Changing a nanobody against a cysteine-rich VLP domain

The target is a cysteine-rich VLP domain-containing protein from Eubacteriales, or possibly one domain of it.

Target sequence: MDIRCKRCLLREMANEDMYHRIQRTIDAIPPKLRCSKVEYDARLALCKECEKLIGGMCRVCGCFVEVRAAKKSEHCPGIPRRWDGL

Starting nanobody sequence: QVQLQESGGGLVQAGGSLRLSCAASGGTISTYTMGWFRQAPGKEREFVAASLPIIDYTYYADSVRGRFTISRDNAKNTVYLEMNSLKPEDTAVYYCAASSNEFISAGDLGGWDFWGQGTQVTVSS

Computed backbone of the complex, before any changes:
Amino acid sequence: MDIRCKRCLLREMANEDMYHRIQRTIDAIPPKLRCSKVEYDARLALCKECEKLIGGMCRVCGCFVEVRAAKKSEHCPGIPRRWDGL
Amino acid sequence: QVQLQESGGGLVQAGGSLRLSCAASGGTISTYTMGWFRQAPGKEREFVAASLPIIDYTYYADSVRGRFTISRDNAKNTVYLEMNSLKPEDTAVYYCAASSNEFISAGDLGGWDFWGQGTQVTVSS
């Protein structure tokens, strides 16, 4: 199924299986490289306001924002950046 | 060690259809994100479509959305690309790819672990 939900996260569209798969992927990030809950939620809030977010994926990079935003060193791929590396 | 082999390419007139197959061996595709890429002469390899191991999630390049359909058959260890309403601009070598990172970014070519040898699709006007 081609997913076109605008300004949606995967967790908001997905069945329980997709949610758990996303969490397993985030949990595999070494803790020192992973954003805190506060940092992560702040990044996701900015992605939720972005027109480039469709079906959990940022159109700029073709990346799943729920995974990208969990990594400390990553930054928003947009111009201008909505959030920076930490 | 997963090995991928594409088939189903050929010559077709504009407006026509083709179905590409990508048979996998040496491992199951059930846990891999499977993708199709294409490369026209003188151009960079570009993303076409991907199927996450989660059966309901597929993603397409804007240029093929609505015309191409990716699907998989885990029992046959095969992924397909059904191409309809073909245009001369779709002429390219089409590659099947697999990534163990189920949430791999479409543009991260280095993150796709296994690649097929490619199959030529030529769309004549």

The target's site combines helical residues, including L10, M18, R21, I22, T25 and V67, with loop residues, including R4, G55, M57 and the stretch from R59 to F64. The binder, a 125-residue nanobody, meets it mainly through CDR2 and CDR3. Numbering runs sequentially along each chain and follows no antibody scheme.

All structures and binding effects here, however plausible, are computed rather than measured. Every change is made to the binder and compared with the working design, the best so far, which is initially the starting nanobody.

1. Problem: In CDR2, Y57 touches target I3, L10, M18 and F64 and hydrogen-bonds to the backbone of target G55. In CDR3, E102 forms a salt bridge with target R21. Do Y57K and E102S make a stronger predicted binder? Solution: No, a far weaker one, with no reliable pose. Losing either the aromatic ring or the salt bridge could be responsible.

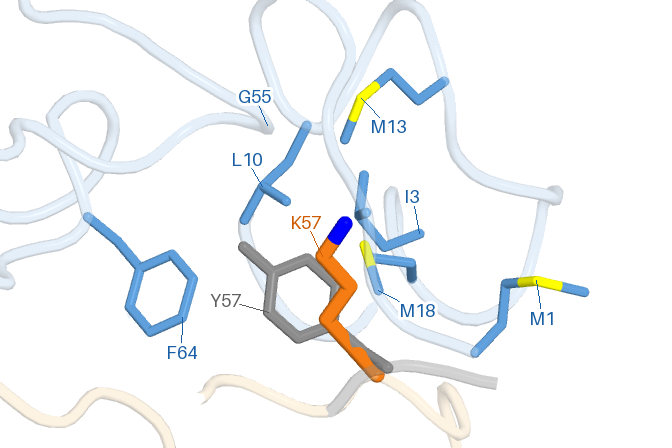
Y57K is overlaid on the earlier pose near target L10, M18, G55 and F64, with the old side chain gray, the new one orange and target residues blue. These views use one predicted model apiece and draw its polar contacts as dashes; the text goes by what most predictions agree on, which may be fewer bonds.

2. Problem: In CDR2, I54 rests against target M18 and R21, while I55 grazes target M1. Would I54L and I55L hurt predicted binding? Solution: No, they likely have no real effect. L54 keeps both partners and adds target D17, and L55 brushes target N15. Leucine matches isoleucine in size and greasiness, which probably explains the tolerance. The working design stays.

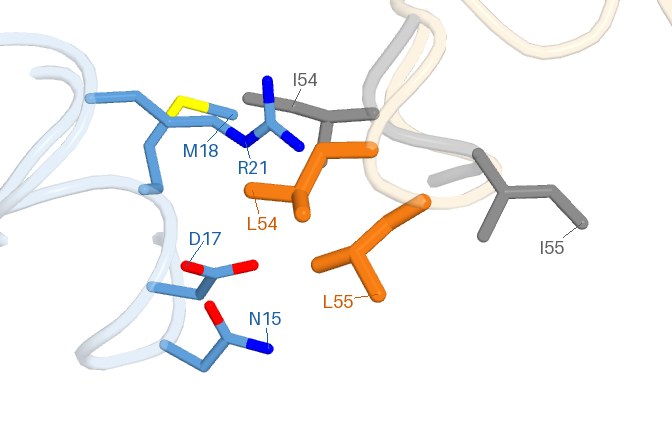
I54L and I55L are shown with target N15, D17, M18 and R21.

3. Problem: T33 in CDR1 has no steady target contact, and E102 pairs with target R21. Do T33D and E102P leave predicted binding unchanged? Solution: No, it drops sharply, and the model cannot place the binder with confidence. Proline removes the salt bridge and may distort CDR3, though the new charge at 33 could also matter.

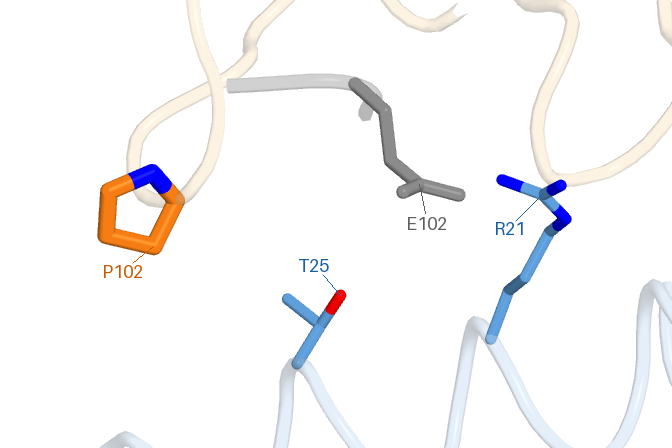
E102P is overlaid on the earlier pose beside target R21 and T25.

4. Problem: Y57 lies against target I3, L10, M18 and F64 and bonds to the target's G55 backbone. After Y57G alone, does predicted binding go down? Solution: Yes, it goes down. G57 only grazes target R4. Binder Y59 takes over the bond to target G55 and binder I55 reaches target M18, but these apparently cannot replace the ring's broad contact.

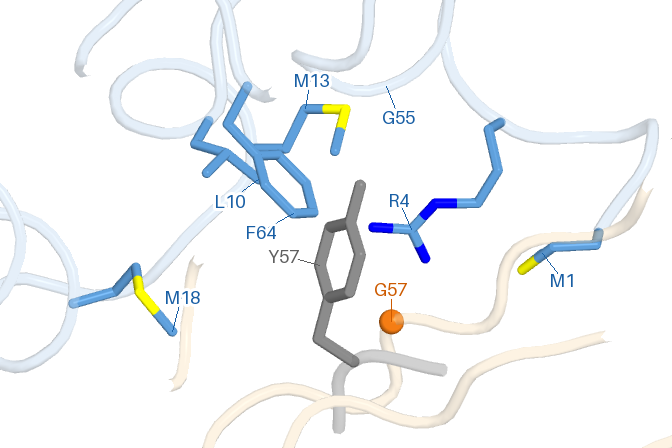
Y57G is shown with target R4, L10, M18, G55 and F64.

5. Problem: T58 in CDR2 hydrogen-bonds to the backbone of target M1. Is the T58S design a stronger predicted binder? Solution: No, it binds about as well in the model and is not kept. S58 retains the backbone-to-backbone bond, and binder I55 gains contact with target M18. Threonine's extra methyl group seems dispensable.

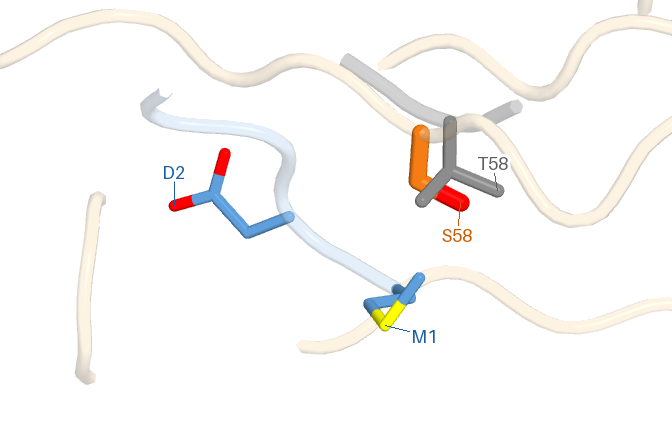
T58S is shown with target M1 and D2.

6. Problem: W112 in CDR3 makes no steady contact with the target. Would W112Y hurt predicted binding? Solution: No, it should help, and this becomes the working design. Y112 makes no steady contact either, but the pose shifts. Binder I54 trades target R21 for F64, and binder I55 gains target M57 and F64. Binder Y57 loses target L10 and its bond to target G55. The smaller ring may let CDR3 settle differently, an indirect effect that the contacts do not establish.

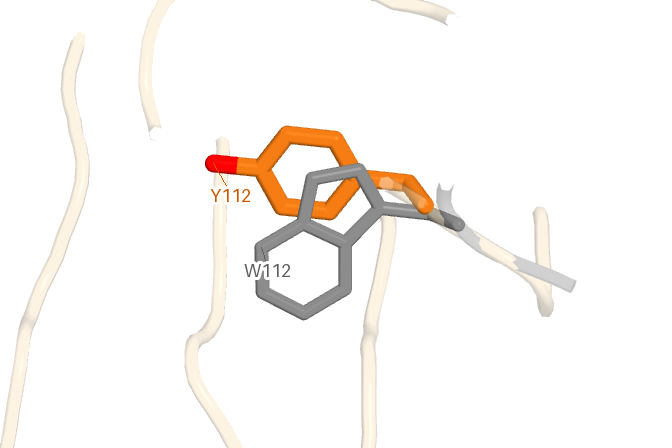
W112Y is shown with no target residue close enough to draw.

7. Problem: In CDR2, L52 touches target F64, and I54 now touches target M18 and F64. Do L52W and I54W leave predicted binding unchanged? Solution: No, it goes up, and both changes join W112Y in the working design. W52 covers target M57 and F64, while W54 meets target R21 and F64. Binder Y57 regains its bond to target G55, and binder I55 trades target M57 for M18. The broad rings probably bury more of this greasy patch, though neither can be credited alone.

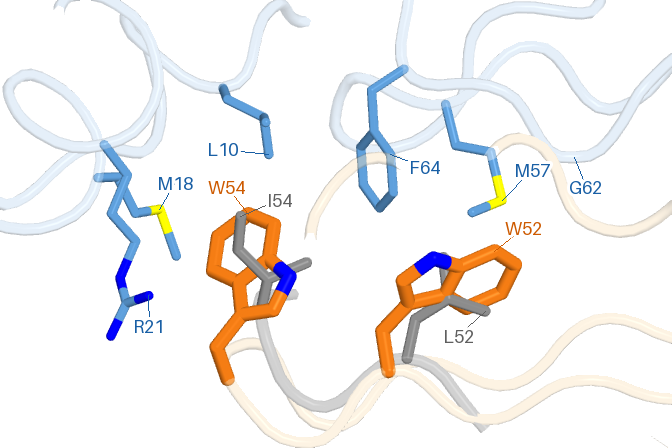
L52W and I54W are shown with target M18, R21, M57 and F64, with the old binder overlaid on the new pose.

8. Problem: W52 covers target M57 and F64. A106 in CDR3 nestles against target G62, sharing a backbone hydrogen bond. After W52L and A106G, does predicted binding go down? Solution: Yes, steeply, and no dependable pose emerges. Leucine served at 52 earlier, but may fit poorly alongside W54. Glycine could also loosen CDR3, and this design cannot separate the two effects.

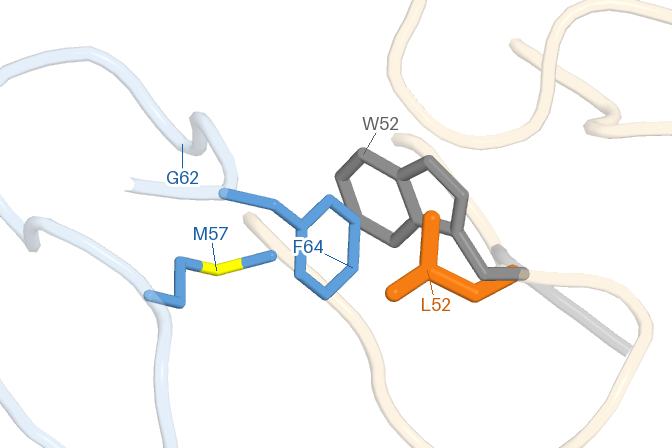
W52L is overlaid on the earlier pose near target M57, G62 and F64.

9. Problem: T58 now only brushes target R4, and I104 in CDR3 lightly touches target G62 and F64. Do T58D and I104V make a stronger predicted binder? Solution: No, a weaker one. D58 has no steady contact, and V104 keeps the same light ones. Binder W54 trades target R21 for L10, binder I55 loses target M18, and binder Y57 no longer rests against target G55. Either change may be unsettling CDR2.

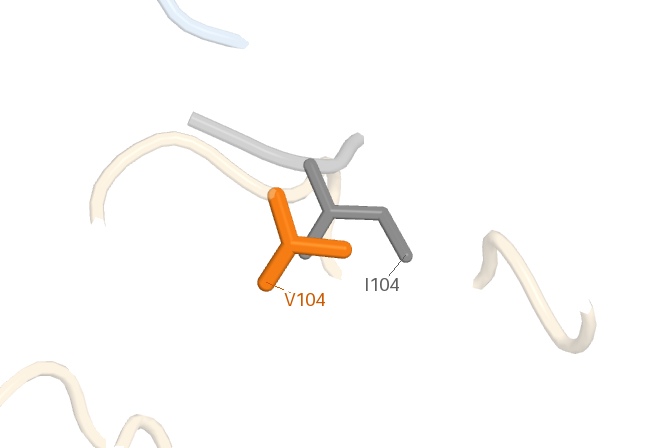
I104V is shown with no target residue close enough to draw.

10. Problem: S105 in CDR3 sits against target C63. Would S105N hurt predicted binding? Solution: No, it likely has no real effect, and it is not kept. N105 holds the same contact, although binder I55 loses target F64. There seems to be room for a slightly larger polar side chain, but no reward for it.

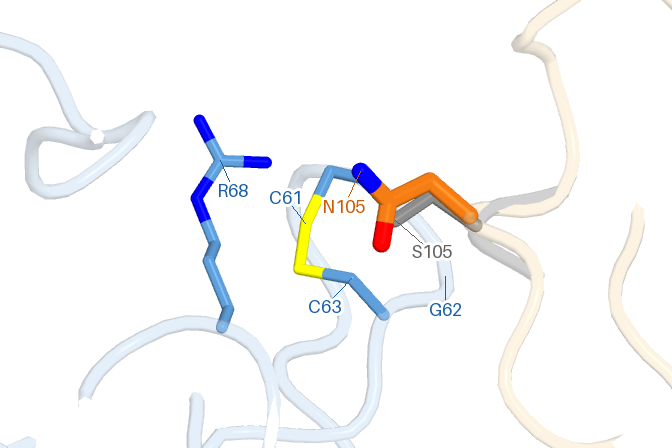
S105N is shown with target C61, G62, C63 and R68.

11. Problem: G107 in CDR3 makes faint contact with target C61. Does G107H leave predicted binding unchanged? Solution: No, it falls sharply. H107 presses against target C61, but binder Y59 loses its bond to the target's V60 backbone. Binder I55 and Y57 also stop resting against target F64 and G55, respectively. The ring may crowd the target loop, or CDR3 may need a bend that glycine allows.

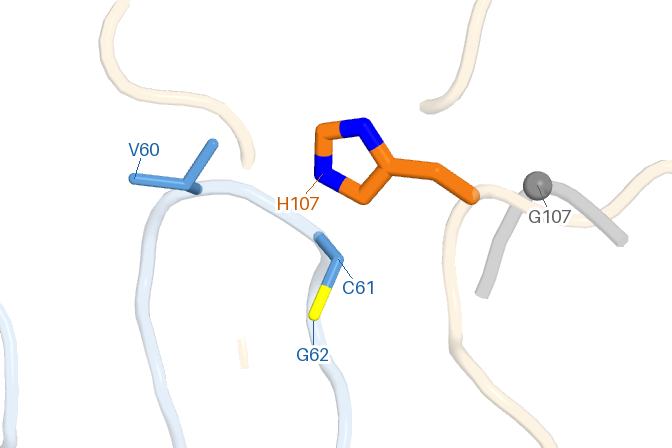
G107H is shown with target V60, C61 and G62.

12. Problem: A106 touches target G62 and bonds to its backbone. After A106V, does predicted binding go down? Solution: Yes, it does. V106 still touches target G62, but the hydrogen bond is gone. Binder Y59 loses target C61 and its bond to target V60, and binder I55 loses target F64. A branched side chain is probably too bulky where the two backbones approach so closely.

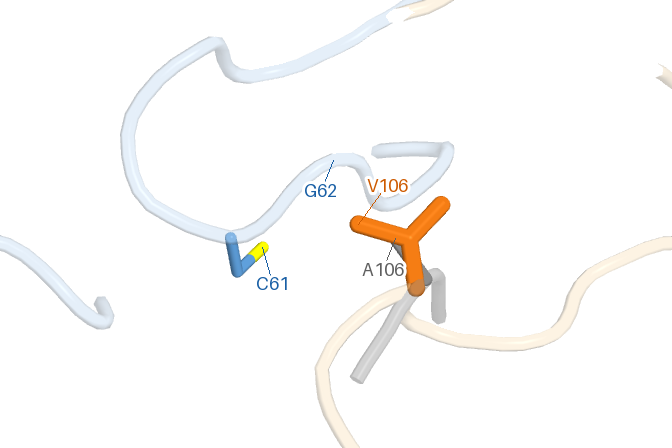
A106V is shown with target C61 and G62.

13. Problem: Y57 now touches target R4, G55, M57 and F64, with a bond to that glycine's backbone. F103 in CDR3 sits among target R21, I22, T25, F64 and V67. Do Y57R and F103D make a stronger predicted binder? Solution: No, a much weaker one, whose pose is uncertain. Both changes put charges on largely nonpolar surface, where shedding water is probably costly. Their separate shares are unknown.

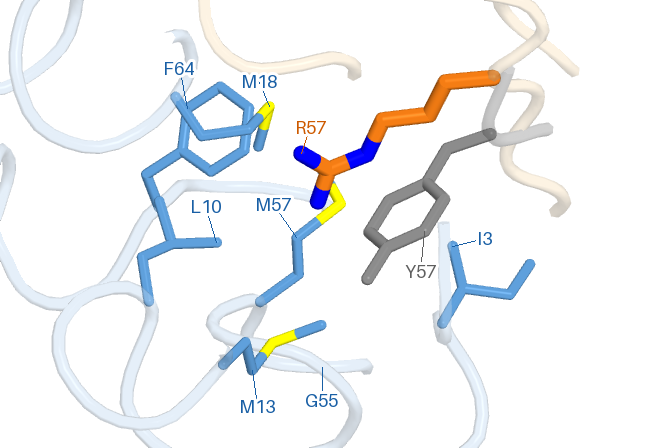
Y57R is shown with target L10, M18, G55, M57 and F64.

14. Problem: T33 has no lasting target contact, while A106 touches and bonds to target G62. Would T33S and A106G hurt predicted binding? Solution: No, they likely have no real effect, and the working design stays. S33 remains out of contact, and G106 keeps the backbone bond, which needs no side chain. Binder Y59 gains a bond to target G62, while binder I55 loses target F64. This tolerance for glycine suggests that W52L was the main trouble in design 8.

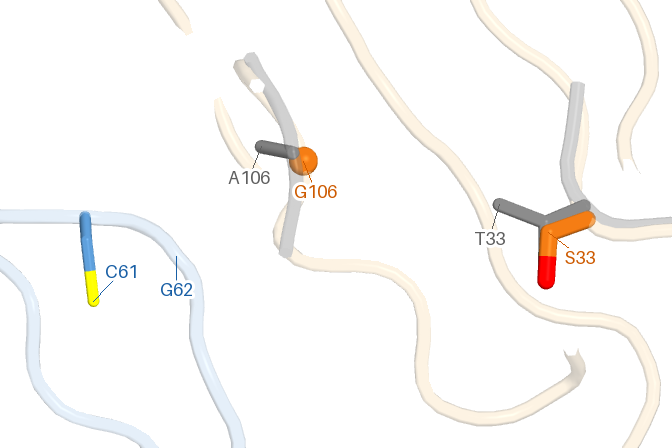
A106G and T33S are shown with target C61 and G62.

15. Problem: G107 just reaches target C61. Does G107F leave predicted binding unchanged? Solution: No, it goes far down. F107 spreads over target V60, C61 and G62, and binder D62 gains a salt bridge with target R59. However, binder Y59 loses both its packing and its backbone bond with that arginine. As with histidine, a ring here seems to disturb the fit along the target loop, despite the added contacts.

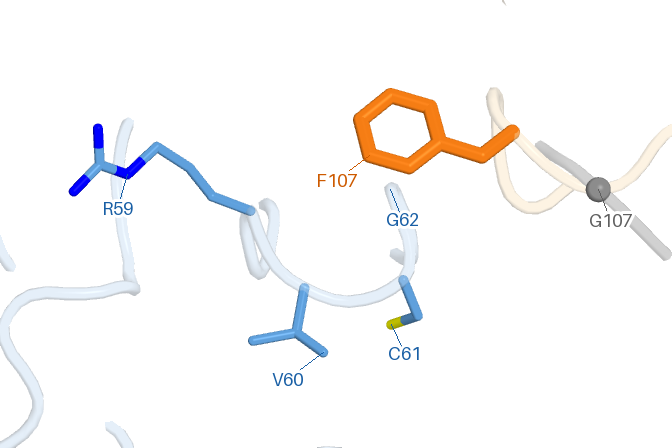
G107F is shown with target R59, V60, C61 and G62.

16. Problem: T31 in CDR1 has no steady partner on the target. After T31D, does predicted binding go down? Solution: No, it stays level, and the change is not kept. D31 finds no partner either, so its charge probably stays in water. Binder I55 again loses target F64, a contact that appears expendable.

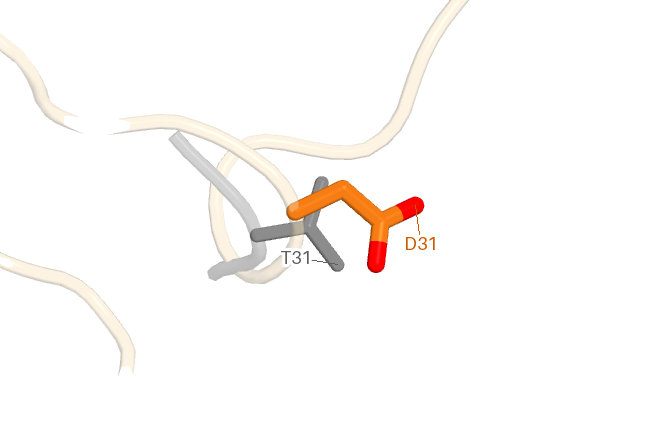
T31D is shown with no target residue close enough to draw.

17. Problem: D108 in CDR3 makes no steady target contact. Is the D108E design a stronger predicted binder? Solution: No, it binds about as well in the model and is not kept. E108 has the same charge, and its extra length apparently brings no partner within reach.

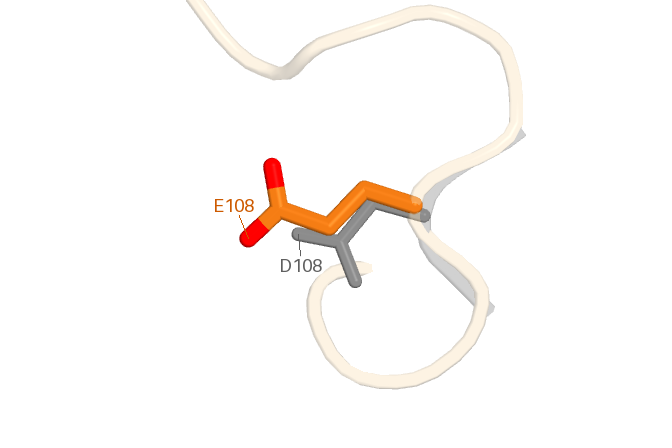
D108E is shown with no target residue close enough to draw.

18. Problem: A106 lies against target G62, backbone bonded to backbone. Would A106M hurt predicted binding? Solution: Yes, it is predicted to hurt. M106 keeps that bond, adds another to target C61, and reaches target M57 and F64. Meanwhile binder W52 trades target M57 for M18, and binder W54 and I55 lose target F64. Methionine seems to compete with CDR2 for the same surface. Together with A106V, this suggests that size matters here even when the bond survives.

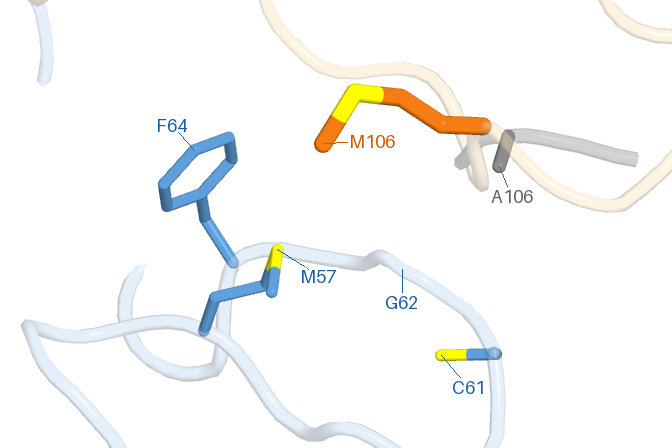
A106M is shown with target M57, C61, G62 and F64.

19. Problem: I55 touches target M18 and F64, and F103 lies among target R21, I22, T25, F64 and V67. Do I55L and F103R leave predicted binding unchanged? Solution: No, it drops steeply, leaving no trustworthy pose. Arginine is the likelier cause, since it would put a positive charge in a greasy patch beside target R21. I55L was tolerated in design 2, but with different neighbors, so it cannot be ruled out.

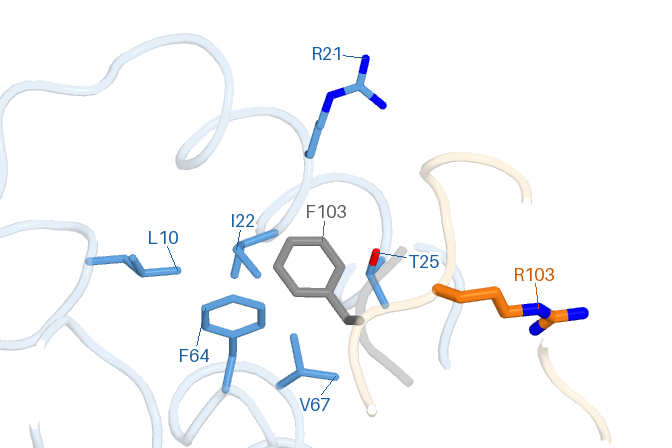
F103R is shown with target L10, R21, I22, T25, F64 and V67.

The best design overall is design 7, carrying L52W, I54W and W112Y. It is predicted to bind far better than the starting nanobody, and its modelled interface is confident.

Final sequence: QVQLQESGGGLVQAGGSLRLSCAASGGTISTYTMGWFRQAPGKEREFVAASWPWIDYTYYADSVRGRFTISRDNAKNTVYLEMNSLKPEDTAVYYCAASSNEFISAGDLGGYDFWGQGTQVTVSS

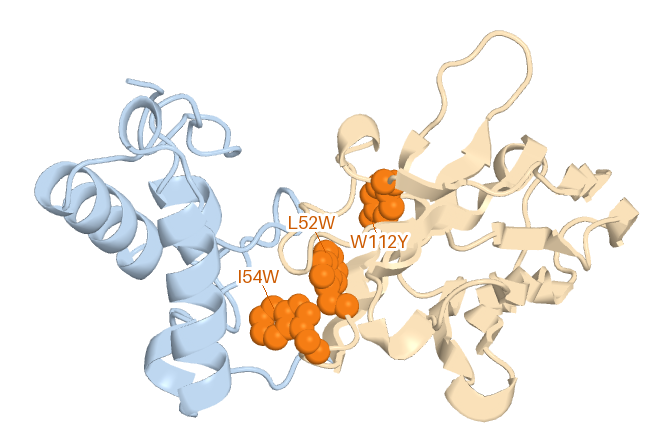
The final complex shows the target in pale blue, the binder in pale orange and the side chains that differ from the start as orange spheres.

For this target, the predictions favor an aromatic cluster around its F64. Binder W52 and W54, which helped as a pair, extend that cover to target M57 and R21, with binder I55 against target M18. Binder Y57 adds a ring and a bond to the target's G55 backbone, while binder F103 reaches the helical patch around target I22 and V67. Beside it, an acid at binder 102 pairs with target R21, although changes at 102 and 103 were never tested alone.

Along the target's R59 to C63 loop, the predictions favor a close backbone fit: tyrosine at binder 59 for hydrogen bonds, a small polar residue at 105, alanine or glycine at 106, and glycine at 107. Away from the contact surface, they prefer tyrosine to tryptophan at 112. They argue against stripping the ring from 57, enlarging 106 or adding a ring at 107, and, less certainly, against charges at 57 or 103 and losing the acid at 102. Extra contacts are not expected to pay when they displace those of their neighbors.